# Nanobody substitutions against UniProt Q9P4D8

Target sequence (Q9P4D8): MDFMKPETVLDLGNIRDALVRMEDTIIFNFIERSQFYASPSVYKVNQFPIPNFDGSFLDWLLSQHERIHSQVRRYDAPDEVPFFPNVLEKTFLPKINYPSVLASYADEINVNKEILKIYTSEIVPGIAAGSGEQEDNLGSCAMADIECLQSLSRRIHFGRFVAEAKFISEGDKIVDLIKKRDVEGIEALITNAEVEKRILDRLLEKGRAYGTDPTLKFTQHIQSKVKPEVIVKIYKDFVIPLTKKVEVDYLLRRLEDEEDDDATQKSGGYVDRFLSSGLY

Starting nanobody (VHH): QVQLVETGGGLVQPGGSLRLSCTASGFTFSDYDMNWVRQAPGKGLEWLSSIYSSGSIISYADSVKGRFTISRDNAKNTLYLQMNSLQPDDTAVYFCARIEYSSGWVEFDYWGQGTQVTVSS

The two are predicted to dock like this:
Amino acid sequence: MDFMKPETVLDLGNIRDALVRMEDTIIFNFIERSQFYASPSVYKVNQFPIPNFDGSFLDWLLSQHERIHSQVRRYDAPDEVPFFPNVLEKTFLPKINYPSVLASYADEINVNKEILKIYTSEIVPGIAAGSGEQEDNLGSCAMADIECLQSLSRRIHFGRFVAEAKFISEGDKIVDLIKKRDVEGIEALITNAEVEKRILDRLLEKGRAYGTDPTLKFTQHIQSKVKPEVIVKIYKDFVIPLTKKVEVDYLLRRLEDEEDDDATQKSGGYVDRFLSSGLY
Amino acid sequence: QVQLVETGGGLVQPGGSLRLSCTASGFTFSDYDMNWVRQAPGKGLEWLSSIYSSGSIISYADSVKGRFTISRDNAKNTLYLQMNSLQPDDTAVYFCARIEYSSGWVEFDYWGQGTQVTVSS
């Protein structure tokens, strides 16, 4: 999908292709991280004497990556959500004005603090090679952690695009639930147990074969050290629930984006306004 | 009971045209986004085109852009695929499928039984 071309962003083929690719990227990143021990010192606040910084080694390294990448417009893209929004800096590249595809508050929907907490406390112990320290590989370990965190963040926050597509398709049903502030009703509407089972079954198959998707052929020589059941458990317990939280938080605010000349009705979702304006 | 029935398949020469229809019943057709998917012999499923419930947004796979046109008639509960400039590698079983957006995923929750399209020189 091309974020400069709004017609490609809510394109259902592009949404599906992105979700499949994010799933494969997460599996690959977990396999890479599994080559290292848990190394709890990487995550311990002030374990290392980092100048002018109060946090873990991972916190510092990830924040520096985000600061640098913001200067080359990474976090200007609609699908990138930072872990450390306060460290972002102005780009020194020519500014890009992406057409609005998601609601205006989409960048405020950010569960990365929760992702980081779950990653360090639950995911790392589940996928690591062992429970100890690996002092000669701390930098490489933290780099693998950054890849895991960023792919998890992208996948989970992609729920905003799925939620927008659902709002466009089922607007009248969702509008009543939003007006009632019916969080449980919205969560039920965006939950499908059979879809969740298919996600988990596909992950189990990919974890066992790591080649059921033809696009993964380049990984045939990598032996997986992560049990497929661990990947399934991480999705079931954390990725799917956090994605649904993002969808609910996005939908609860969706009526805020409607034009209001004194509490007047809005004409529909973002895509309807976009199409009405003659943009593609 | 949700039902999707595809019709309009057949044998056609290269460069020819076909129009597929998918008649829906057992649900409110105008509330659902719909798509066309095909499966060539010995291959996996290939998504071709999708259309939003209102017809407001239409998507095509690169392999069919400019040759295929999706449309819908919500009054007749019918989905269409106009296929032009058909080539031998378009030979497949063509399915219509209903789209479900839930649990952070895009899923095809109900399928037709398919219609065979064969393009042979």
């Amino acid at each position: 999908m091309d974020f400069m071309k709004p017609e490609t962003v809510l394109d259902l083929g592009n949404i599906r292709d992105a979700l499949v690719r994010m799933e494969d990227t997460i599996i690959f990143n977990f396999i890479e991280r599994s080559q290292f021990y848990a190394s709890p010192s990487v995550y311990k606040v002030n374990q290392f004497p980092i100048p002018n910084f109060d946090g873990s080694f991972l916190d510092w390294l990830l924040s520096q990556h985000e600061r640098i990448h913001s200067q080359v417009r990474r976090y200007d893209a609609p699908d990138e959500v930072p872990f450390f929004p306060n460290v972002l800096e102005k780009t020194f590249l020519p500014k890009i004005n992406y057409p609005s595809v998601l609601a205006s508050y989409a960048d405020e929907i950010n569960v990365n603090k929760e992702i980081l907490k779950i990653y360090t406390s639950e995911i790392v112990p589940g996928i690591a090679a062992g429970s100890g320290e690996q002092e000669d590989n701390l930098g490489s370990c933290a780099m693998a952690d950054i890849e895991c965190l960023q792919s998890l963040s992208r996948r989970i926050h992609f729920g905003r695009f799925v939620a927008e597509a659902k709002f466009i398709s089922e607007g009248d049903k969702i509008v009543d639930l939003i007006k009632k502030r019916d969080v449980e009703g919205i969560e039920a509407l965006i939950t499908n147990a059979e879809v969740e089972k298919r996600i988990l079954d596909r992950l189990l198959e990919k974890g066992r074969a790591y080649g059921t998707d033809p696009t993964l052929k380049f990984t045939q020589h990598i032996q997986s050290k992560v049990k497929p059941e661990v990947i399934v458990k991480i999705y079931k317990d954390f990725v799917i629930p956090l994605t649904k939280k993002v969808e609910v938080d996005y939908l609860l605010r969706r009526l805020e984006d409607e034009e209001d000349d004194d509490a007047t009705q809005k004409s529909g979702g973002y895509v309807d306004r976009f199409l009405s304006s003659g943009l593609y | 009971q949700v039902q999707l029935v595809e019709t309009g398949g057949g044998l056609v020469q290269p460069g020819g045209s076909l129009r597929l229809s998918c008649t829906a019943s057992g649900f409110t057709f105008s509330d659902y986004d719909m798509n066309w998917v095909r499966q060539a012999p010995g291959k996996g499923l290939e998504w071709l085109s999708s259309i939003y419930s209102s017809g407001s947004i239409i998507s095509y796979a690169d392999s069919v852009k400019g040759r295929f046109t999706i449309s819908r008639d919500n009054a007749k509960n019918t989905l269409y695929l106009q296929m032009n400039s058909l080539q031998p590698d378009d030979t497949a079983v063509y399915f219509c499928a209903r789209i479900e957006y839930s649990s952070g995923w895009v899923e095809f929750d109900y399928w037709g039984q398919g219609t065979q399209v064969t393009v042979s020189s």

The site was mostly helical. It offered hydrophobic target residues, including L12, L19, V162, V195 and I199, among charged ones such as D11, R16, E23 and R155. The nanobody's CDR2 lay near target L10–L12, while CDR3 reached across the helices.

Every binding effect and structure described here was predicted by computation, not measured. Numbering is sequential along each chain, with no antibody scheme, and residues belong to the nanobody unless marked as the target's. Each variant was built on and compared with the parent sequence, the best design up to that point.

## 1. I57T, I58T, V106I

Together, I57T, I58T and V106I reduced predicted binding. In CDR3, the larger I106 turned valine's glancing contacts into packing against target L12 and I15, and its backbone hydrogen-bonded to target R16. In CDR2, however, position 57 lost target V271 and S50 lost target L12, which may have outweighed the gain. Neither residue at 58 held a stable contact.

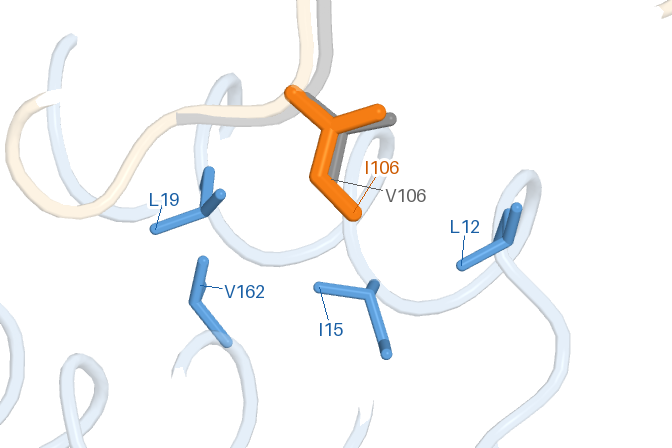
V106I beside target L12, I15, L19 and V162, with the old side chain gray, the new one orange and target residues blue. Throughout, dashed lines are the polar contacts of just the one model drawn; a bond that most other predictions lack is treated as absent in the text.

## 2. D33A, I57T

D33A with I57T left predicted binding essentially unchanged, and neither was kept. Alanine in CDR1 gave up the aspartate's hydrogen bond to target S169 and its packing on target L12, while T57 lost target V271. New contacts from Y52 and the S53 backbone to target S169 may have compensated.

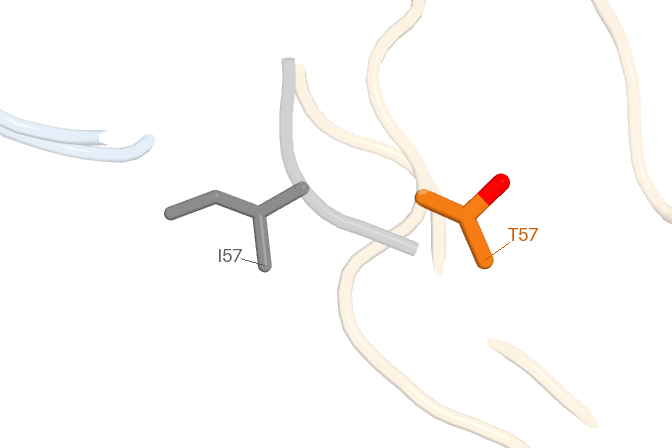
I57T, with the old binder laid onto the new pose and no target residue near enough to draw.

## 3. I57T, V106I, F108Y

The combination of I57T, V106I and F108Y slightly improved predicted binding and became the parent sequence. I106 again settled against target L12 and I15, and T57 had no lasting partner. Y108 kept the ring contact with target R16 but lost a backbone hydrogen bond to target R198. Unlike variant 1, this one retained I58, which now packed against target L12. Either that isoleucine or Y108 could explain the different outcome.

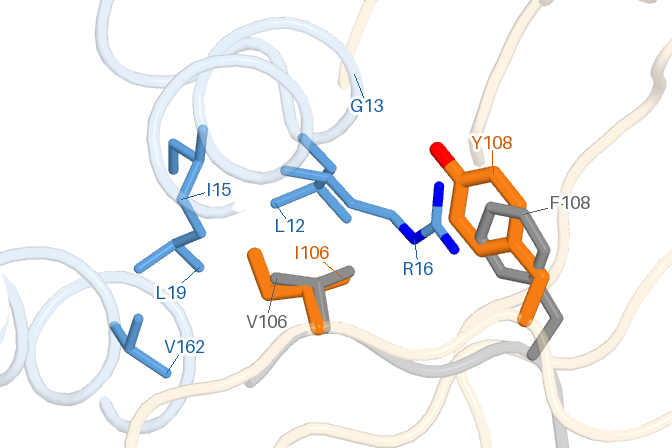
V106I and F108Y with target L12, G13, I15, R16, L19 and V162.

## 4. S50T, S59K, Y108F

With S50T, S59K and Y108F, predicted binding was reduced. In CDR2, T50 only grazed target L12, and K59, like the serine before it, merely brushed target D11, forming no salt bridge despite their opposite charges. Position 108 lost target R16, I58 lost target L12, and E100 lost target N192 and V195. No single substitution could be blamed.

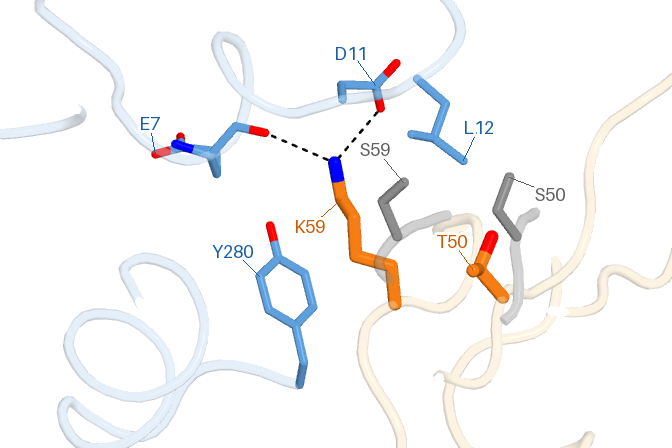
S59K and S50T with target E7, D11, L12 and Y280.

## 5. Y52W, Y110W

Y52W and Y110W sharply reduced predicted binding, and the nanobody could not be placed reliably. Y52 in CDR2 had rested on target I168 and S169, whereas Y110 in CDR3 had only skimmed target R198. A bulkier ring may not have fitted at 52, but there were no dependable contacts to confirm this.

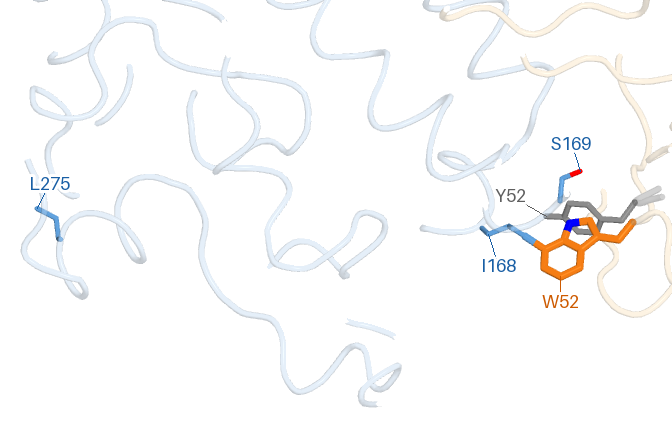
Y52W with target I168, S169 and L275.

## 6. Y101W, W105Y, Y108F

Exchanging three CDR3 aromatics through Y101W, W105Y and Y108F reduced predicted binding. W101 kept the tyrosine's contacts with target L12, A165 and K166 but traded target S169 for V162. Y105 gave up tryptophan's packing on target L19, V20 and R202, gaining target R155 and a hydrogen bond to target E23. F108 stayed against target R16. These exchanges did not clearly explain the decline.

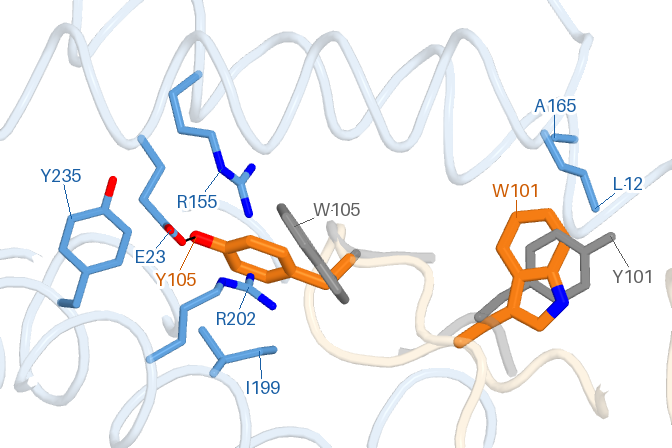
W105Y and Y101W with target L12, E23, R155, A165, I199, R202 and Y235.

## 7. I58T, S59F, Y108F

After I58T, S59F and Y108F, predicted binding was slightly reduced. F59 packed against target L10 and D11, where serine had made little contact, and F108 still lay on target R16. The smaller, polar T58 lost isoleucine's contact with target L12, a possible cost that this variant did not isolate.

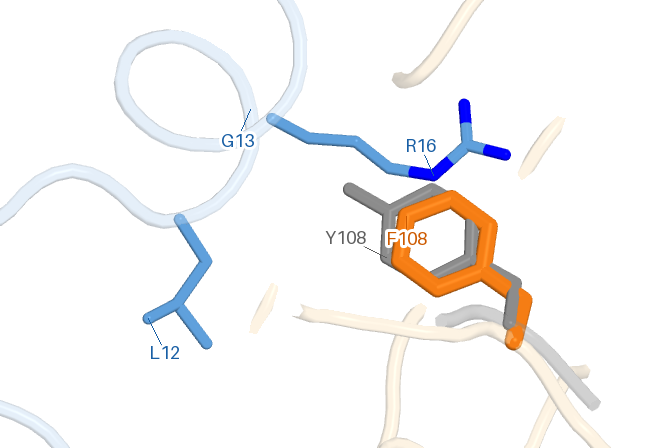
Y108F with target L12, G13 and R16.

## 8. W105Y, Y108F

Pairing W105Y with Y108F slightly improved predicted binding, and both were carried forward. Y105 kept target L19 and I199, exchanged target V20 and R202 for E23 and R155, and hydrogen-bonded to that glutamate. A phenol plausibly suited this mixed patch, offering a ring for packing and a hydroxyl for the carboxylate. Position 108 shifted from target R16 to G13.

Variant 6 differed only by Y101W, so tryptophan at 101 was the liability there.

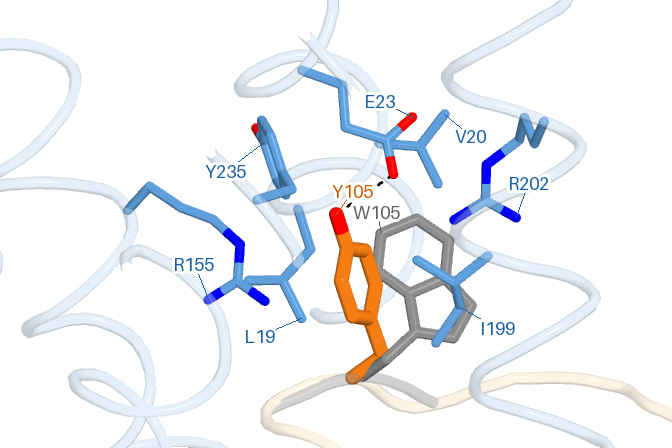
W105Y with target L19, V20, E23, R155, I199, R202 and Y235.

## 9. T57V

T57V alone made no appreciable difference to predicted binding, so threonine stayed. It had no persistent contact, and the similarly sized valine only brushed target L10, suggesting that polarity mattered little here.

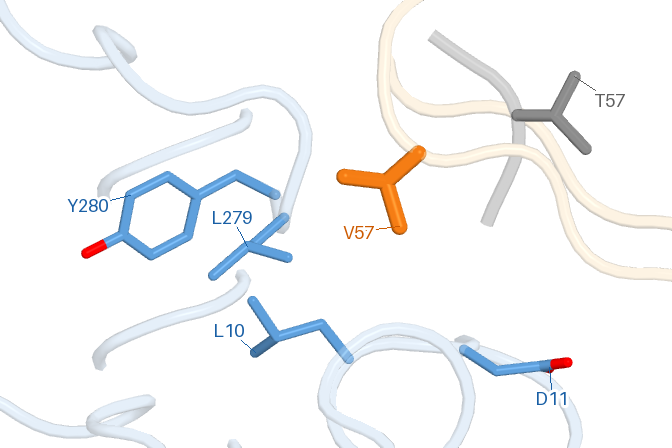
T57V near target L10, D11, L279 and Y280, with the old binder laid onto the new pose.

## 10. I99L, Y105W

When I99L and Y105W were introduced in CDR3, predicted binding was greatly reduced. Leucine touched target L12 as isoleucine had. W105 regained broad packing but lacked the hydrogen bond to target E23, and E107 lost target I199. With contacts also gained, including a salt bridge from E100 to target K166, the size of the drop was not readily explained.

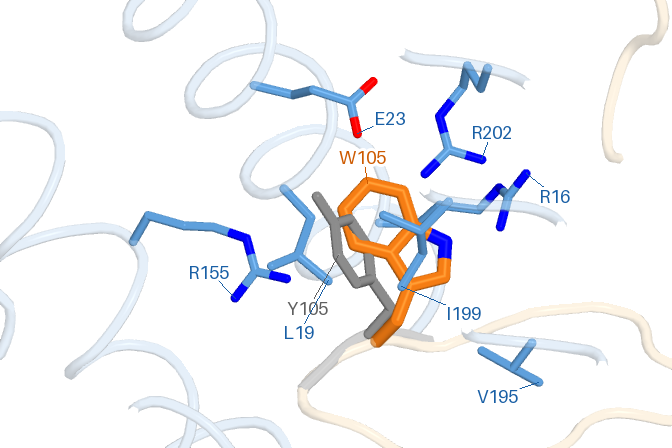
Y105W with target R16, L19, E23, R155, V195, I199 and R202.

## 11. S59T, S102T, Y105W

S59T, S102T and Y105W brought a large reduction in predicted binding. Each position lost a hydrogen bond: 59 to target D11, 102 to the backbone of target N192, and 105 to target E23. T102 and W105 still packed against the target, so the missing polar contacts were a plausible cause, though their effects could not be separated.

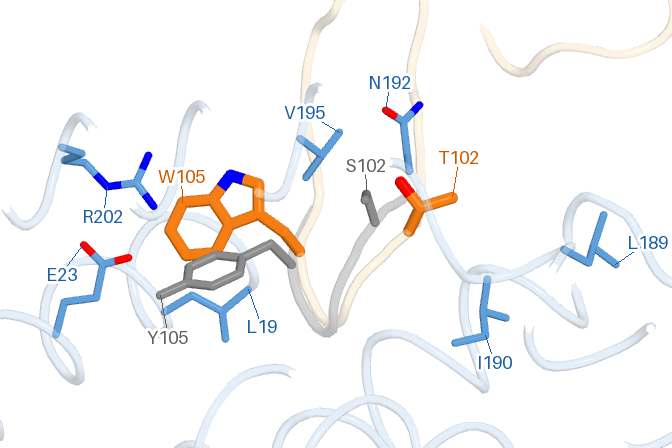
Y105W and S102T with target L19, E23, L189, I190, N192, V195 and R202.

## 12. S56G, S59T

S56G and S59T improved predicted binding, giving a new parent sequence. This time T59 preserved serine's hydrogen bond to target D11 and extended its packing to target E7 and L10. S50 and Y52 gained hydrogen bonds to the target backbone at L12 and L10, respectively, although I58 lost target L12.

Position 56 had no stable contact before or after, but glycine's flexibility may have let CDR2 settle differently. Since T59 missed target D11 in variant 11, its fit appeared to depend on the accompanying substitutions.

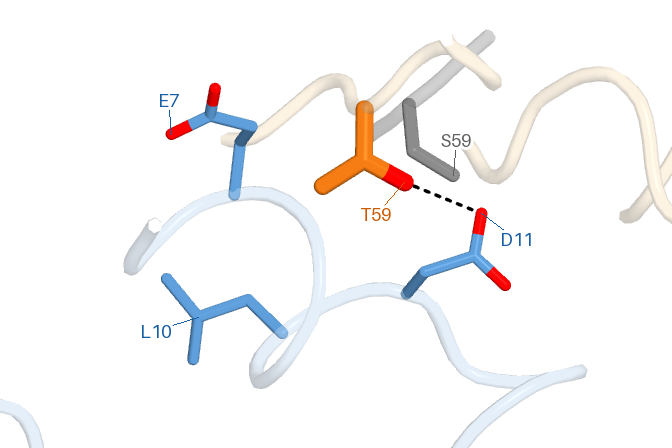
S59T with target E7, L10 and D11.

## 13. S50K, F108M

With S50K and F108M, predicted binding was strongly reduced, and no trustworthy arrangement of the complex emerged. S50 had sat against target L12 and bonded to its backbone, probably leaving little room for a long, charged lysine. Methionine also removed the flat ring that had covered target G13 and R16. Either change could have been responsible.

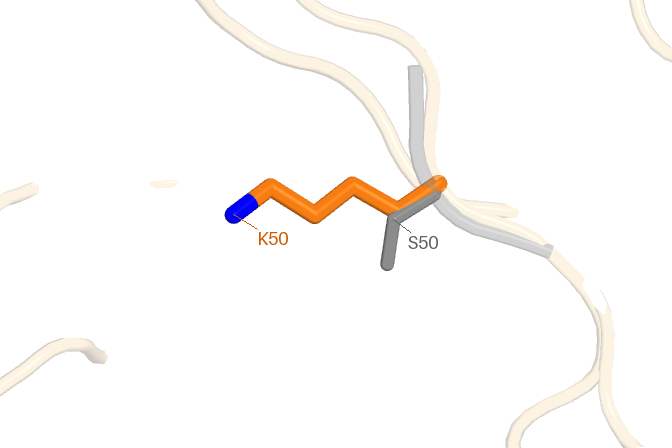
S50K, with the old binder laid onto the new pose and no target residue near enough to draw.

## 14. S50N, S102N, I106T

The set S50N, S102N and I106T greatly reduced predicted binding and left the nanobody's placement uncertain. Both serines had hydrogen-bonded to the target backbone, at L12 and N192, and asparagine may have been too long to do likewise. Threonine was probably a poor replacement for I106 among target L12, I15 and V162. None of these explanations was tested alone.

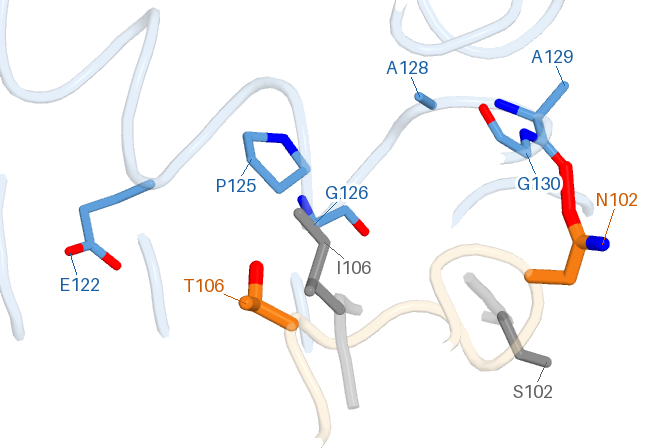
S102N and I106T with target E122, P125, G126 and A128–G130, the old binder laid onto the new pose.

## The resulting design

Variant 12 was the best overall, carrying S56G, I57T, S59T, W105Y and V106I, with position 108 back at phenylalanine. Its predicted binding was greatly improved over the start, and its interface was modelled with confidence.

Final sequence: QVQLVETGGGLVQPGGSLRLSCTASGFTFSDYDMNWVRQAPGKGLEWLSSIYSSGGTITYADSVKGRFTISRDNAKNTLYLQMNSLQPDDTAVYFCARIEYSSGYIEFDYWGQGTQVTVSS

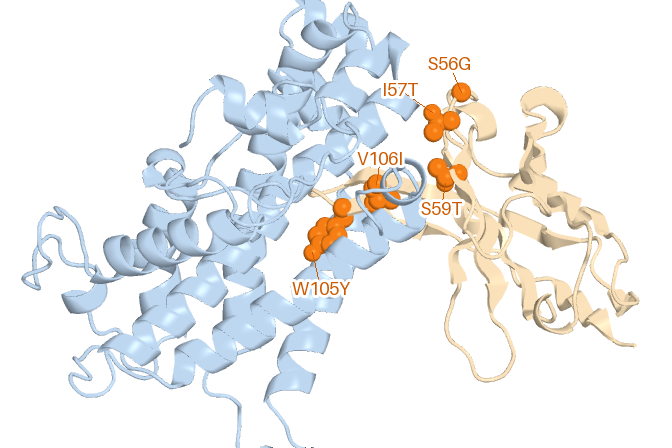
The whole final complex, with the target pale blue, the binder pale orange and side chains that differ from the start as orange spheres.

## What the target favored

In CDR3, the predictions favored tyrosine at 105, joining hydrophobic packing to a hydrogen bond with target E23, and isoleucine at 106 against target L12, I15 and V162. The best design also kept Y101 on target A165 and K166, a small hydroxyl at 102 for the backbone of target N192, an acid at 107 for target R16 and R202, and an aromatic ring at 108.

In CDR2, they favored S50, Y52 and T59, whose hydroxyls suited target L10–L12, together with glycine at 56. Position 57 accepted threonine or valine.

Tryptophan at 101 was the clearest thing to avoid. Predicted binding also fell with larger residues at 50, 52 or 102, threonine at 58 or 106, and a return to tryptophan at 105, although each of those was tried only alongside other substitutions.